Scientist: The surface we want to cover is a patch of helices and flanking loops on a phage tail assembly protein from Desulfovibrionaceae. The binder is an 82-residue helical minibinder.

Target sequence: MEKKQVKLLEPIIVGGEELTEITIRRSTVGDEEDAMEMAIRLKRPKNSVTVEVCMFSKLTRLPYDAIRSLYGPDYTALREALNELNAPEGEDPTMTPETDGMPERSLED

Starting binder: GLSFDERMEATFRTHFRLIRNYLRALEKESGERPLSEADFAEIERAVRALFERLYRKGVYGFGLFIPVLDLALRLAARIRAR

Co-folded model of the target and the binder:
């Protein structure tokens, strides 16, 4: 299973511990279904942002409220990391992976 | 292997099935009137257009699914308000 680390511009507090980075794993169709079920349990099933926060909570193993507490640019970075993880091999339209250990120069398609 | 268009279509069909199932589940939870097959066809046409635009821009997976789900939810509400 692929995963990426996202360094936070604004650290968050989880369980009394300060986190400066988040690890997120690749999602599956089952994760999408589970995130929707979580949104129903939270009584906000018609709020797509709630479904997204539920997904990130599941994929990062952090509490729902911790994900809700993210600084907007950090939340955006998390979304971008997941998009890169979910990109089909050879179809990354940006070809610009910027994570640790990744080549800085990527071929563009 | 699958072509770009074939992967896009397969991805759309998988995600729209999830959206359809979700809208049906919400009907059962809320007691709102069921959407007709014509209503789903209207929703499908609109969300397909958005889905394909995002997919061609390199938005994949869940980042693609959320805006498409949001549109489907808003259209369902609008259709029921008619």
């Amino acid at each position: 299973m692929e995963k990426k680390q996202v360094k936070l511009l604004e650290p968050i507090i989880v369980g009394g511990e300060e986190l400066t980075e988040i690890t997120i794993r690749r999602s599956t169709v089952g994760d999408e279904e589970d995130a929707m079920e979580m949104a129903i349990r939270l009584k906000r099933p018609k709020n797509s942002v709630t479904v997204e926060v539920c997904m990130f909570s599941k994929l990062t193993r952090l509490p729902y409220d911790a994900i809700r507490s993210l600084y907007g640019p950090d939340y955006t970075a998390l979304r971008e990391a997941l998009n890169e993880l979910n990109a089909p091999e050879g179809e990354d339209p940006t070809m610009t992976p910027e994570t640790d250990g990744m080549p800085e120069r990527s071929l563009e398609d | 292997g699958l072509s770009f268009d074939e992967r896009m279509e397969a991805t759309f069909r998988t995600h729209f099935r999830l959206i359809r199932n979700y809208l049906r589940a919400l009907e059962k939870e809320s007691g709102e009137r069921p959407l007709s097959e014509a209503d789903f066809a209207e929703i499908e046409r609109a969300v397909r257009a958005l889905f394909e635009r995002l997919y061609r821009k390199g938005v994949y997976g869940f980042g693609l699914f959320i805006p498409v789900l949001d549109l489907a939810l808003r259209l369902a509400a609008r259709i029921r308000a008619r």

How do the two fit together?

Colleague: The structures and binding effects here are all computed, and none is measured. Binder helix 1 lies across target Val29, Glu32, Met36, Ile40 and Pro45. Helix 3 covers target Ser48, Val51, Glu52, Met55 and Leu82, while the loop before it hydrogen-bonds to target Asn83.

Scientist: What happens with His15→Asn/Leu18→Lys/Phe62→Met in the binder?

Colleague: Predicted affinity falls sharply. On helix 1, Asn15 loses histidine's hydrogen bond to target Glu32, while Lys18 forms a salt bridge with that glutamate but leaves Val29. On helix 3, Met62 keeps target Met55 and Leu82 but loses Glu32 and Glu52. The pose also shifts. The salt bridge apparently cannot repay these losses, though no single swap can be blamed.

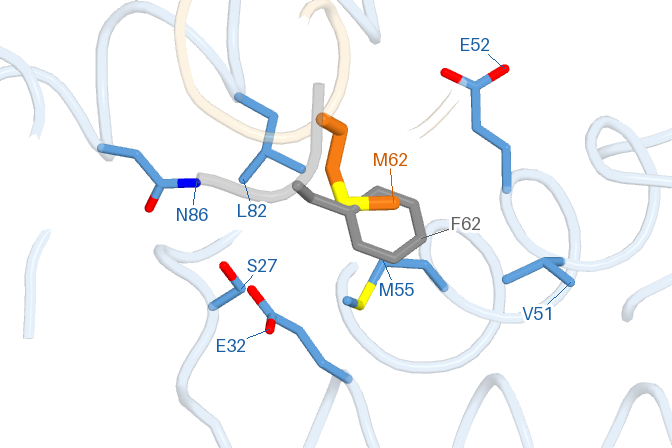
Phe62→Met near target Glu32, Glu52, Met55 and Leu82, with the old side chain gray, the new one orange and target residues blue. Dashes in these pictures mark polar contacts in a single prediction; a bond that most other predictions lack is treated as absent in the text.

Scientist: And Phe62→Tyr alone, on the starting design?

Colleague: Predicted binding is weaker. Tyrosine hydrogen-bonds to target Glu52 and reaches Phe56 and Arg79, but gives up Glu32 and Met55 as the binder moves. Accommodating the hydroxyl may pull the ring from a more favorable seat.

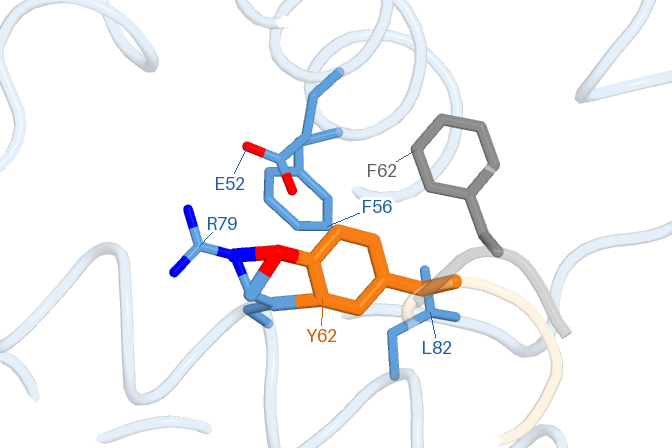
Phe62→Tyr with target Glu52, Phe56, Arg79 and Leu82, the old binder laid onto the new pose.

Scientist: How about Phe62→Leu?

Colleague: That is predicted to be harmless. In a shifted pose, leucine loses target Glu32, keeps Glu52, Met55 and Leu82, and adds Phe56. A branched hydrocarbon seems able to stand in for the ring. The starting design remains the current lead.

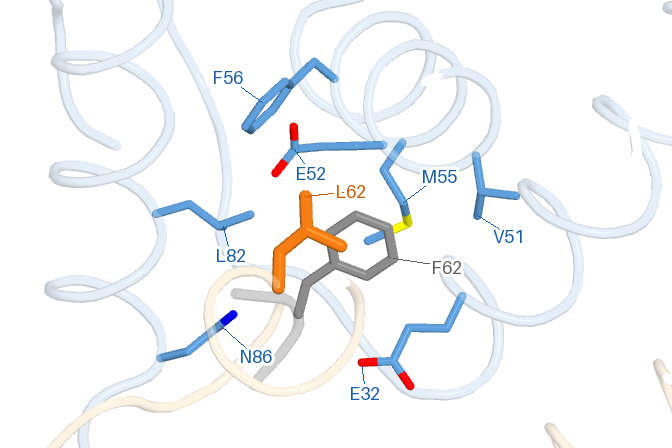
Phe62→Leu among target Glu52, Met55, Phe56 and Leu82.

Scientist: What does Val59→Thr do in the loop before helix 3?

Colleague: Predicted affinity holds level. Valine only grazes target Asn83, and the similarly sized threonine finds no lasting partner for its hydroxyl, so little seems to be at stake.

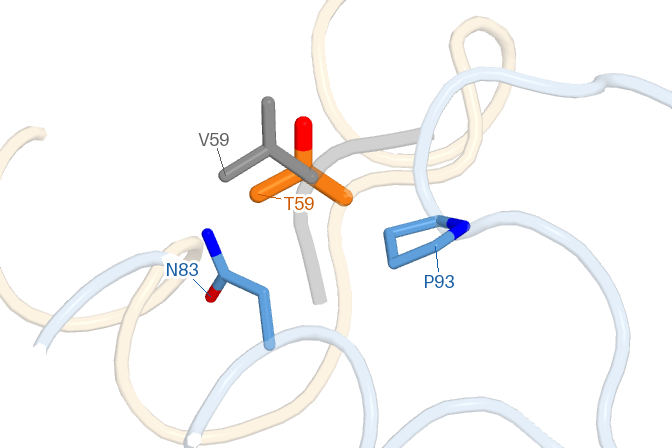
Val59→Thr with target Asn83 and Pro93.

Scientist: And Phe65→Leu, on helix 3?

Colleague: A predicted gain. Phenylalanine lies against target Glu32 and Met36, and leucine retains only Glu32 in this model. However, binder Phe62 gains a backbone hydrogen bond to target Glu32, and binder Leu69 now meets target Met36. The smaller side chain may let its neighbors settle closer. This mutant becomes the current lead.

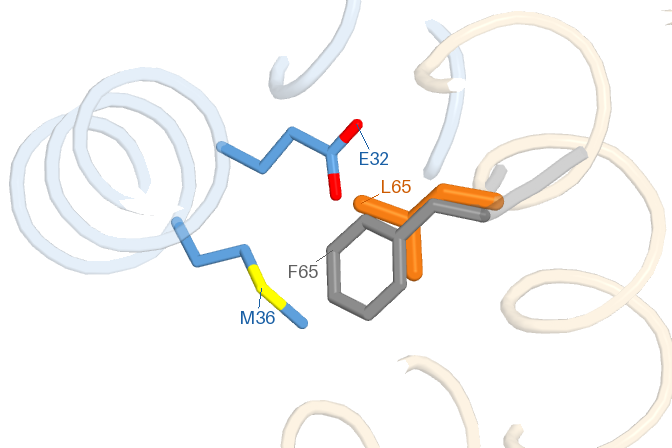
Phe65→Leu beside target Glu32 and Met36.

Scientist: With Leu65 in place, what about Ser30→Glu on helix 1?

Colleague: Predicted binding is about the same. Serine has no steady partner, whereas glutamate rests against target Lys46. Despite the opposite charges, no salt bridge appears, and the swap is not kept.

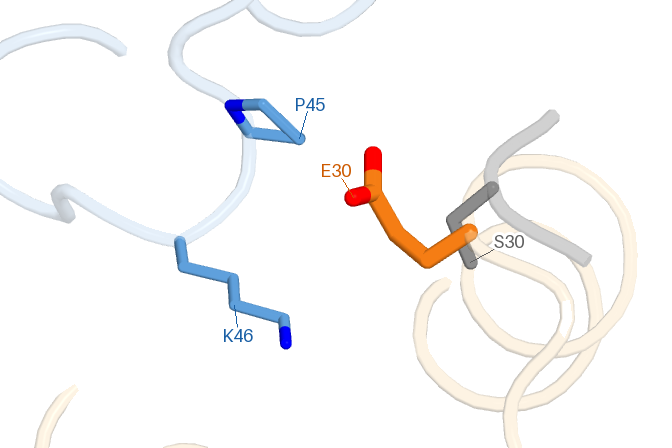
Ser30→Glu near target Pro45 and Lys46.

Scientist: What comes of Leu26→Val, a turn earlier on that helix?

Colleague: Predicted affinity rises. Leucine contacts target Ile40 and Pro45, while valine sits against Pro45 and Lys46. Binder Leu18 also picks up target Met36, which suggests that the shorter side chain lets helix 1 fit more snugly. The current lead now carries Val26 and Leu65.

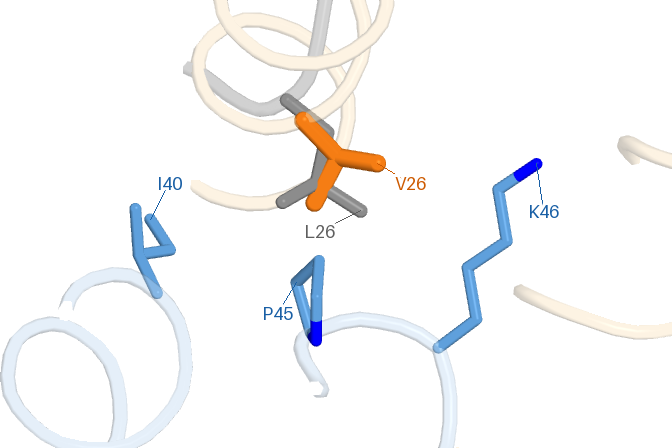
Leu26→Val with target Ile40, Pro45 and Lys46.

Scientist: How does Glu29→Ile/Ser30→Glu/Gly63→Ser compare with that?

Colleague: There is no clear predicted change. Ile29 keeps the contact with target Ile40 but cannot make glutamate's salt bridge to Lys43. Glu30 adds a contact with target Lys46, and Ser63, on helix 3, adds one with target Asn83. The binder shifts, and its Tyr60 leaves target Asn86. Gains and losses may cancel, and the current lead stands.

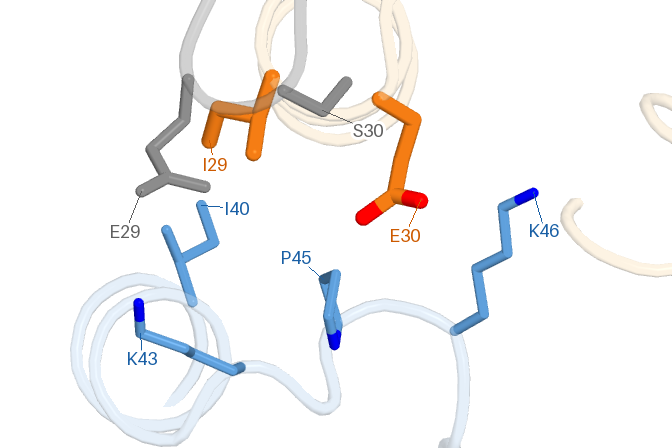
Glu29→Ile/Ser30→Glu with target Ile40, Lys43, Pro45 and Lys46.

Scientist: And Ser30→Glu by itself, now that Val26 is present?

Colleague: Predicted affinity again stays put. Glutamate reaches target Lys46 where serine does not, but that contact seems to be worth little.

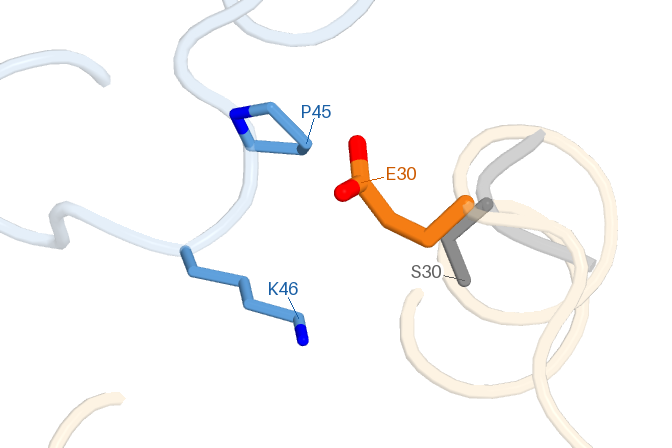
Ser30→Glu alongside target Pro45 and Lys46.

Scientist: What about Arg7→Asn, early in helix 1?

Colleague: It is predicted to be harmless. Arginine only brushes Glu104 and Leu107 near the target's C-terminus, and the shorter, uncharged asparagine makes no persistent contact. Such glancing encounters probably contribute little.

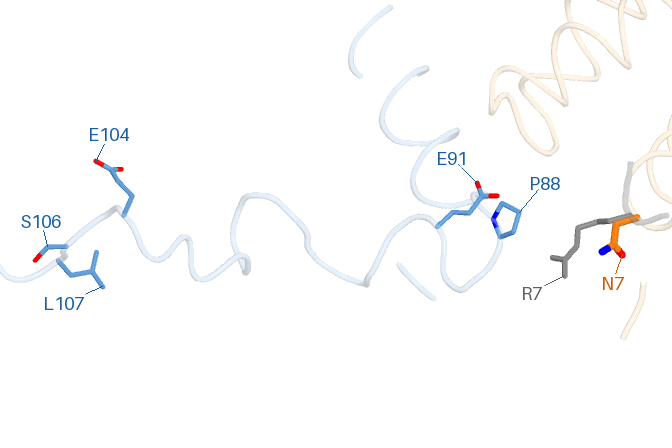
Arg7→Asn with target Glu104, Ser106 and Leu107.

Scientist: And nearby, Phe4→Leu?

Colleague: Predicted binding is essentially unchanged. Neither side chain engages the target steadily, so removing the ring costs no contact.

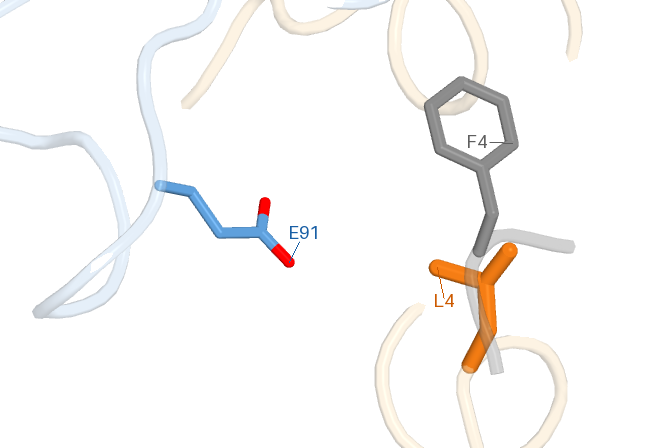
Phe4→Leu with target Glu91.

Scientist: How does Phe62→Leu fare alongside Val26 and Leu65?

Colleague: It brings neither a predicted gain nor a loss. Leucine gives up target Glu32, including the backbone hydrogen bond, along with Val51 and Glu52. It holds Met55 and Leu82 and adds Phe56, and that hydrophobic contact may compensate. Phe62 stays.

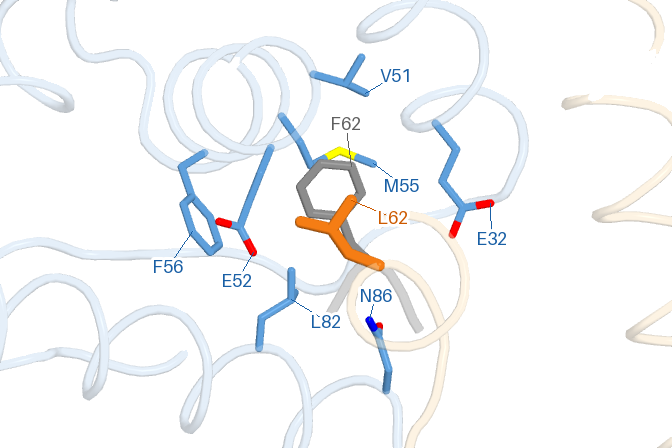
Phe62→Leu amid target Glu32, Val51, Met55, Phe56 and Leu82.

Scientist: What is the result for Ser30→Glu/Phe51→His/Gly63→Ser?

Colleague: Predicted binding is stronger. None of the old residues has a steady target partner. Now Ser63 lies against target Asn83 and Glu30 skims target Pro45 and Lys46, while His51, on helix 2, has no stable contact. The pose shifts, breaking the hydrogen bond from binder His15 to target Glu32 and parting binder Tyr60 from target Asn86.

These contacts do not readily explain the gain. Glu30 and Ser63 also occur in the neutral triple mutant, but with Ile29, so His51 cannot be singled out. All three swaps enter the current lead.

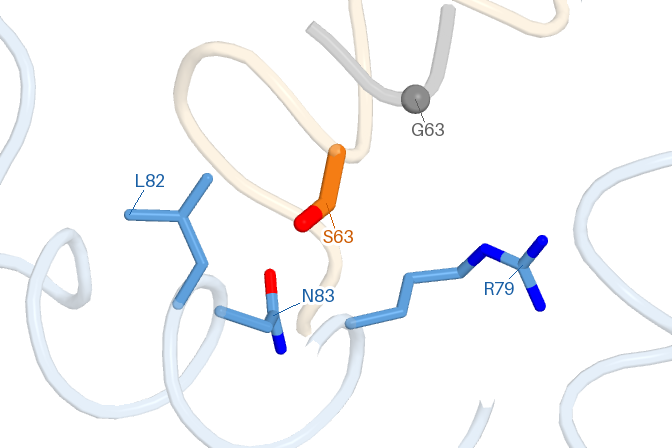
Gly63→Ser near target Arg79, Leu82 and Asn83.

Scientist: From there, what does Arg56→Val do on helix 2?

Colleague: Predicted affinity hardly moves. The swap removes a positive charge, but neither residue has a lasting contact with the target.

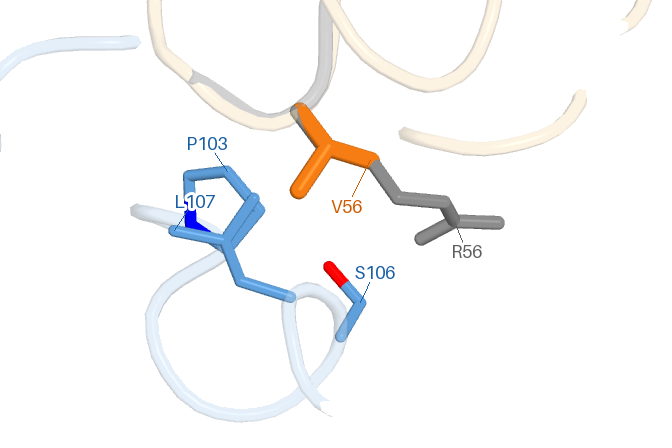
Arg56→Val with target Pro103, Ser106 and Leu107, the old binder laid onto the new pose.

Scientist: And Leu18→Asp, back on helix 1?

Colleague: That is predicted to be harmful. Leucine nestles against target Val29, Glu32 and Glu33. Aspartate loses this packing and puts a negative charge near target Glu32, and the binder shifts. Repulsion and lost nonpolar contact probably both contribute, so Leu18 stays.

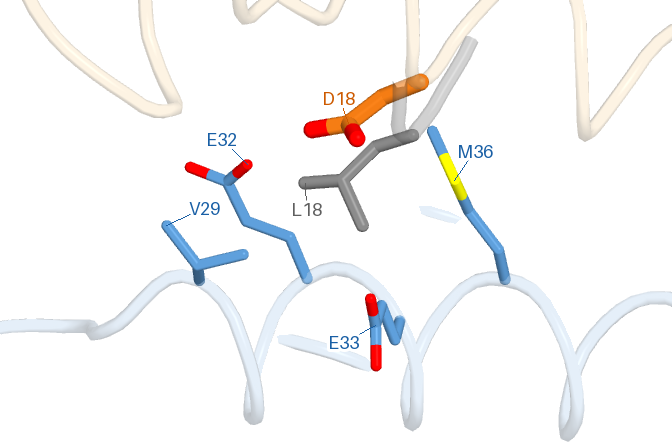
Leu18→Asp with target Val29, Glu32, Glu33 and Met36.

Scientist: What about Lys57→Leu on helix 2?

Colleague: Predicted binding is comparable. Leucine meets target Met95, where lysine has no regular partner. That hydrophobic pairing lies outside the main site and may be too peripheral to matter.

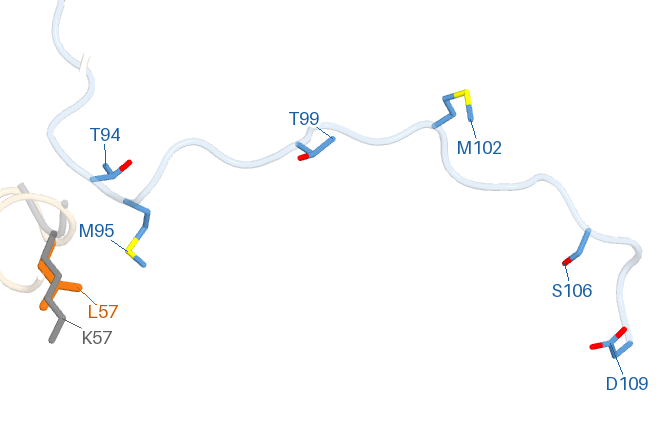
Lys57→Leu near target Thr94, Met95 and Thr99.

Scientist: Does Glu30→Asp change anything?

Colleague: Predicted affinity stays about where it is. Glutamate only skims target Pro45 and Lys46, while aspartate forms a salt bridge with Lys46. Binder Tyr60 also gains a hydrogen bond to target Glu91. Competition from water may leave these polar pairs with little net value, and the swap is not carried forward.

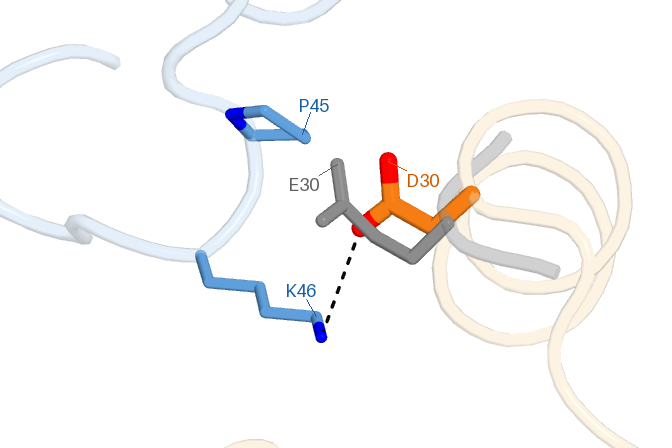
Glu30→Asp beside target Pro45 and Lys46.

Scientist: And Ala25→Leu on helix 1?

Colleague: It is predicted to be neutral. Leucine turns alanine's faint touch on target Ile40 into fuller hydrophobic contact. The contacts do not show why that earns nothing.

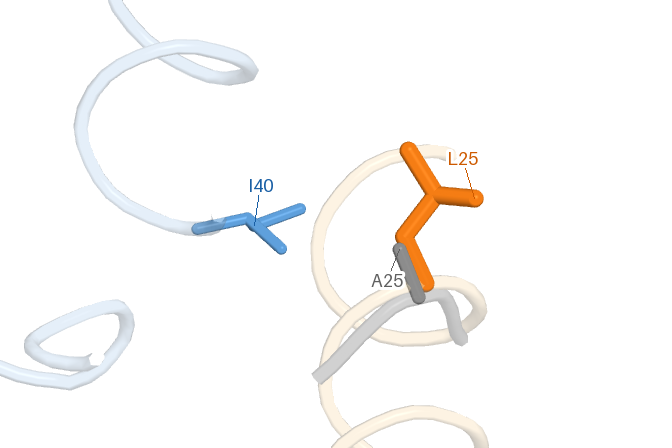
Ala25→Leu next to target Ile40.

Scientist: What about Arg53→Lys on helix 2?

Colleague: Predicted binding is neither stronger nor weaker. The positive charge is conserved, and neither side chain holds on to the target.

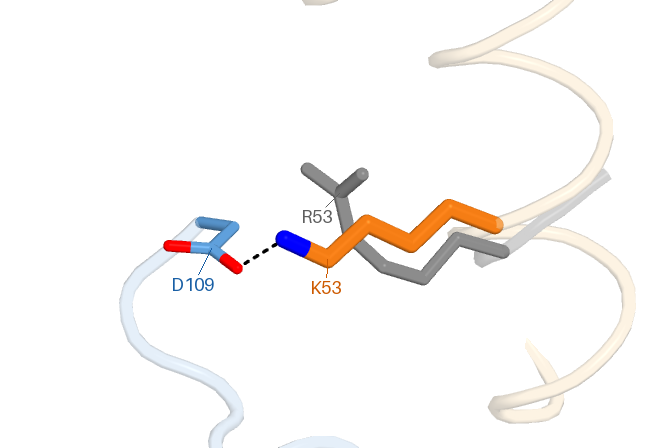
Arg53→Lys with target Asp109.

Scientist: Which design comes out best overall?

Colleague: The one carrying Leu26→Val/Ser30→Glu/Phe51→His/Gly63→Ser/Phe65→Leu. Its predicted binding is far stronger than the starting design's, and its interface is modelled with confidence.

Its sequence: GLSFDERMEATFRTHFRLIRNYLRAVEKEEGERPLSEADFAEIERAVRALHERLYRKGVYGFSLLIPVLDLALRLAARIRAR

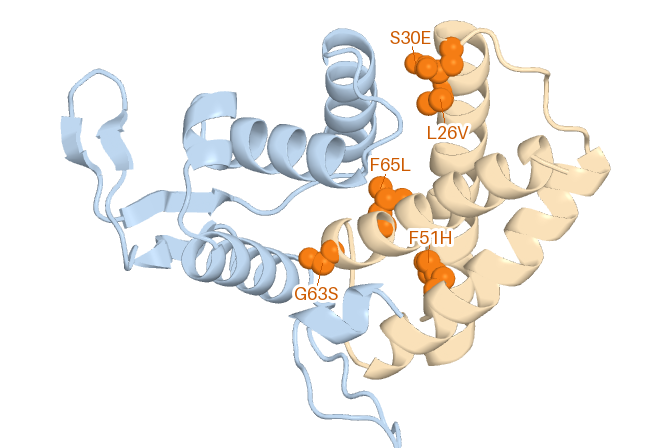
The final complex, with the target pale blue, the binder pale orange and side chains that differ from the start as orange spheres.

Scientist: So what does this target want from a binder?

Colleague: The predictions favor well-fitted hydrophobic side chains on helices 1 and 3. That means leucine at binder position 18 against target Val29, and phenylalanine or leucine at 62 against target Met55 and Leu82. More bulk is not always better: valine is preferred to leucine at 26, beside target Pro45, and leucine to phenylalanine at 65, beside target Glu32 and Met36. Binder Glu30, His51 and Ser63 are supported only as a set.

The modelled interface also includes binder Tyr22 on target Met36, Ile40 and Pro45, binder Ile66 on target Val51, and binder Leu73 on target Lys46. Binder Glu29 and Glu32 pair with target Lys43 and Lys46, binder Asp70 hydrogen-bonds to target Ser48, and the binder backbone at 58 and 60 holds target Asn83. None of these is varied alone, so their individual worth is unknown.

The predictions argue against aspartate at 18, which faces acidic target residues, against tyrosine at 62, and against combining Asn15, Lys18 and Met62. They give little reward for an isolated extra contact at the rim, even a salt bridge, and favor adjusting side-chain size within the main interface.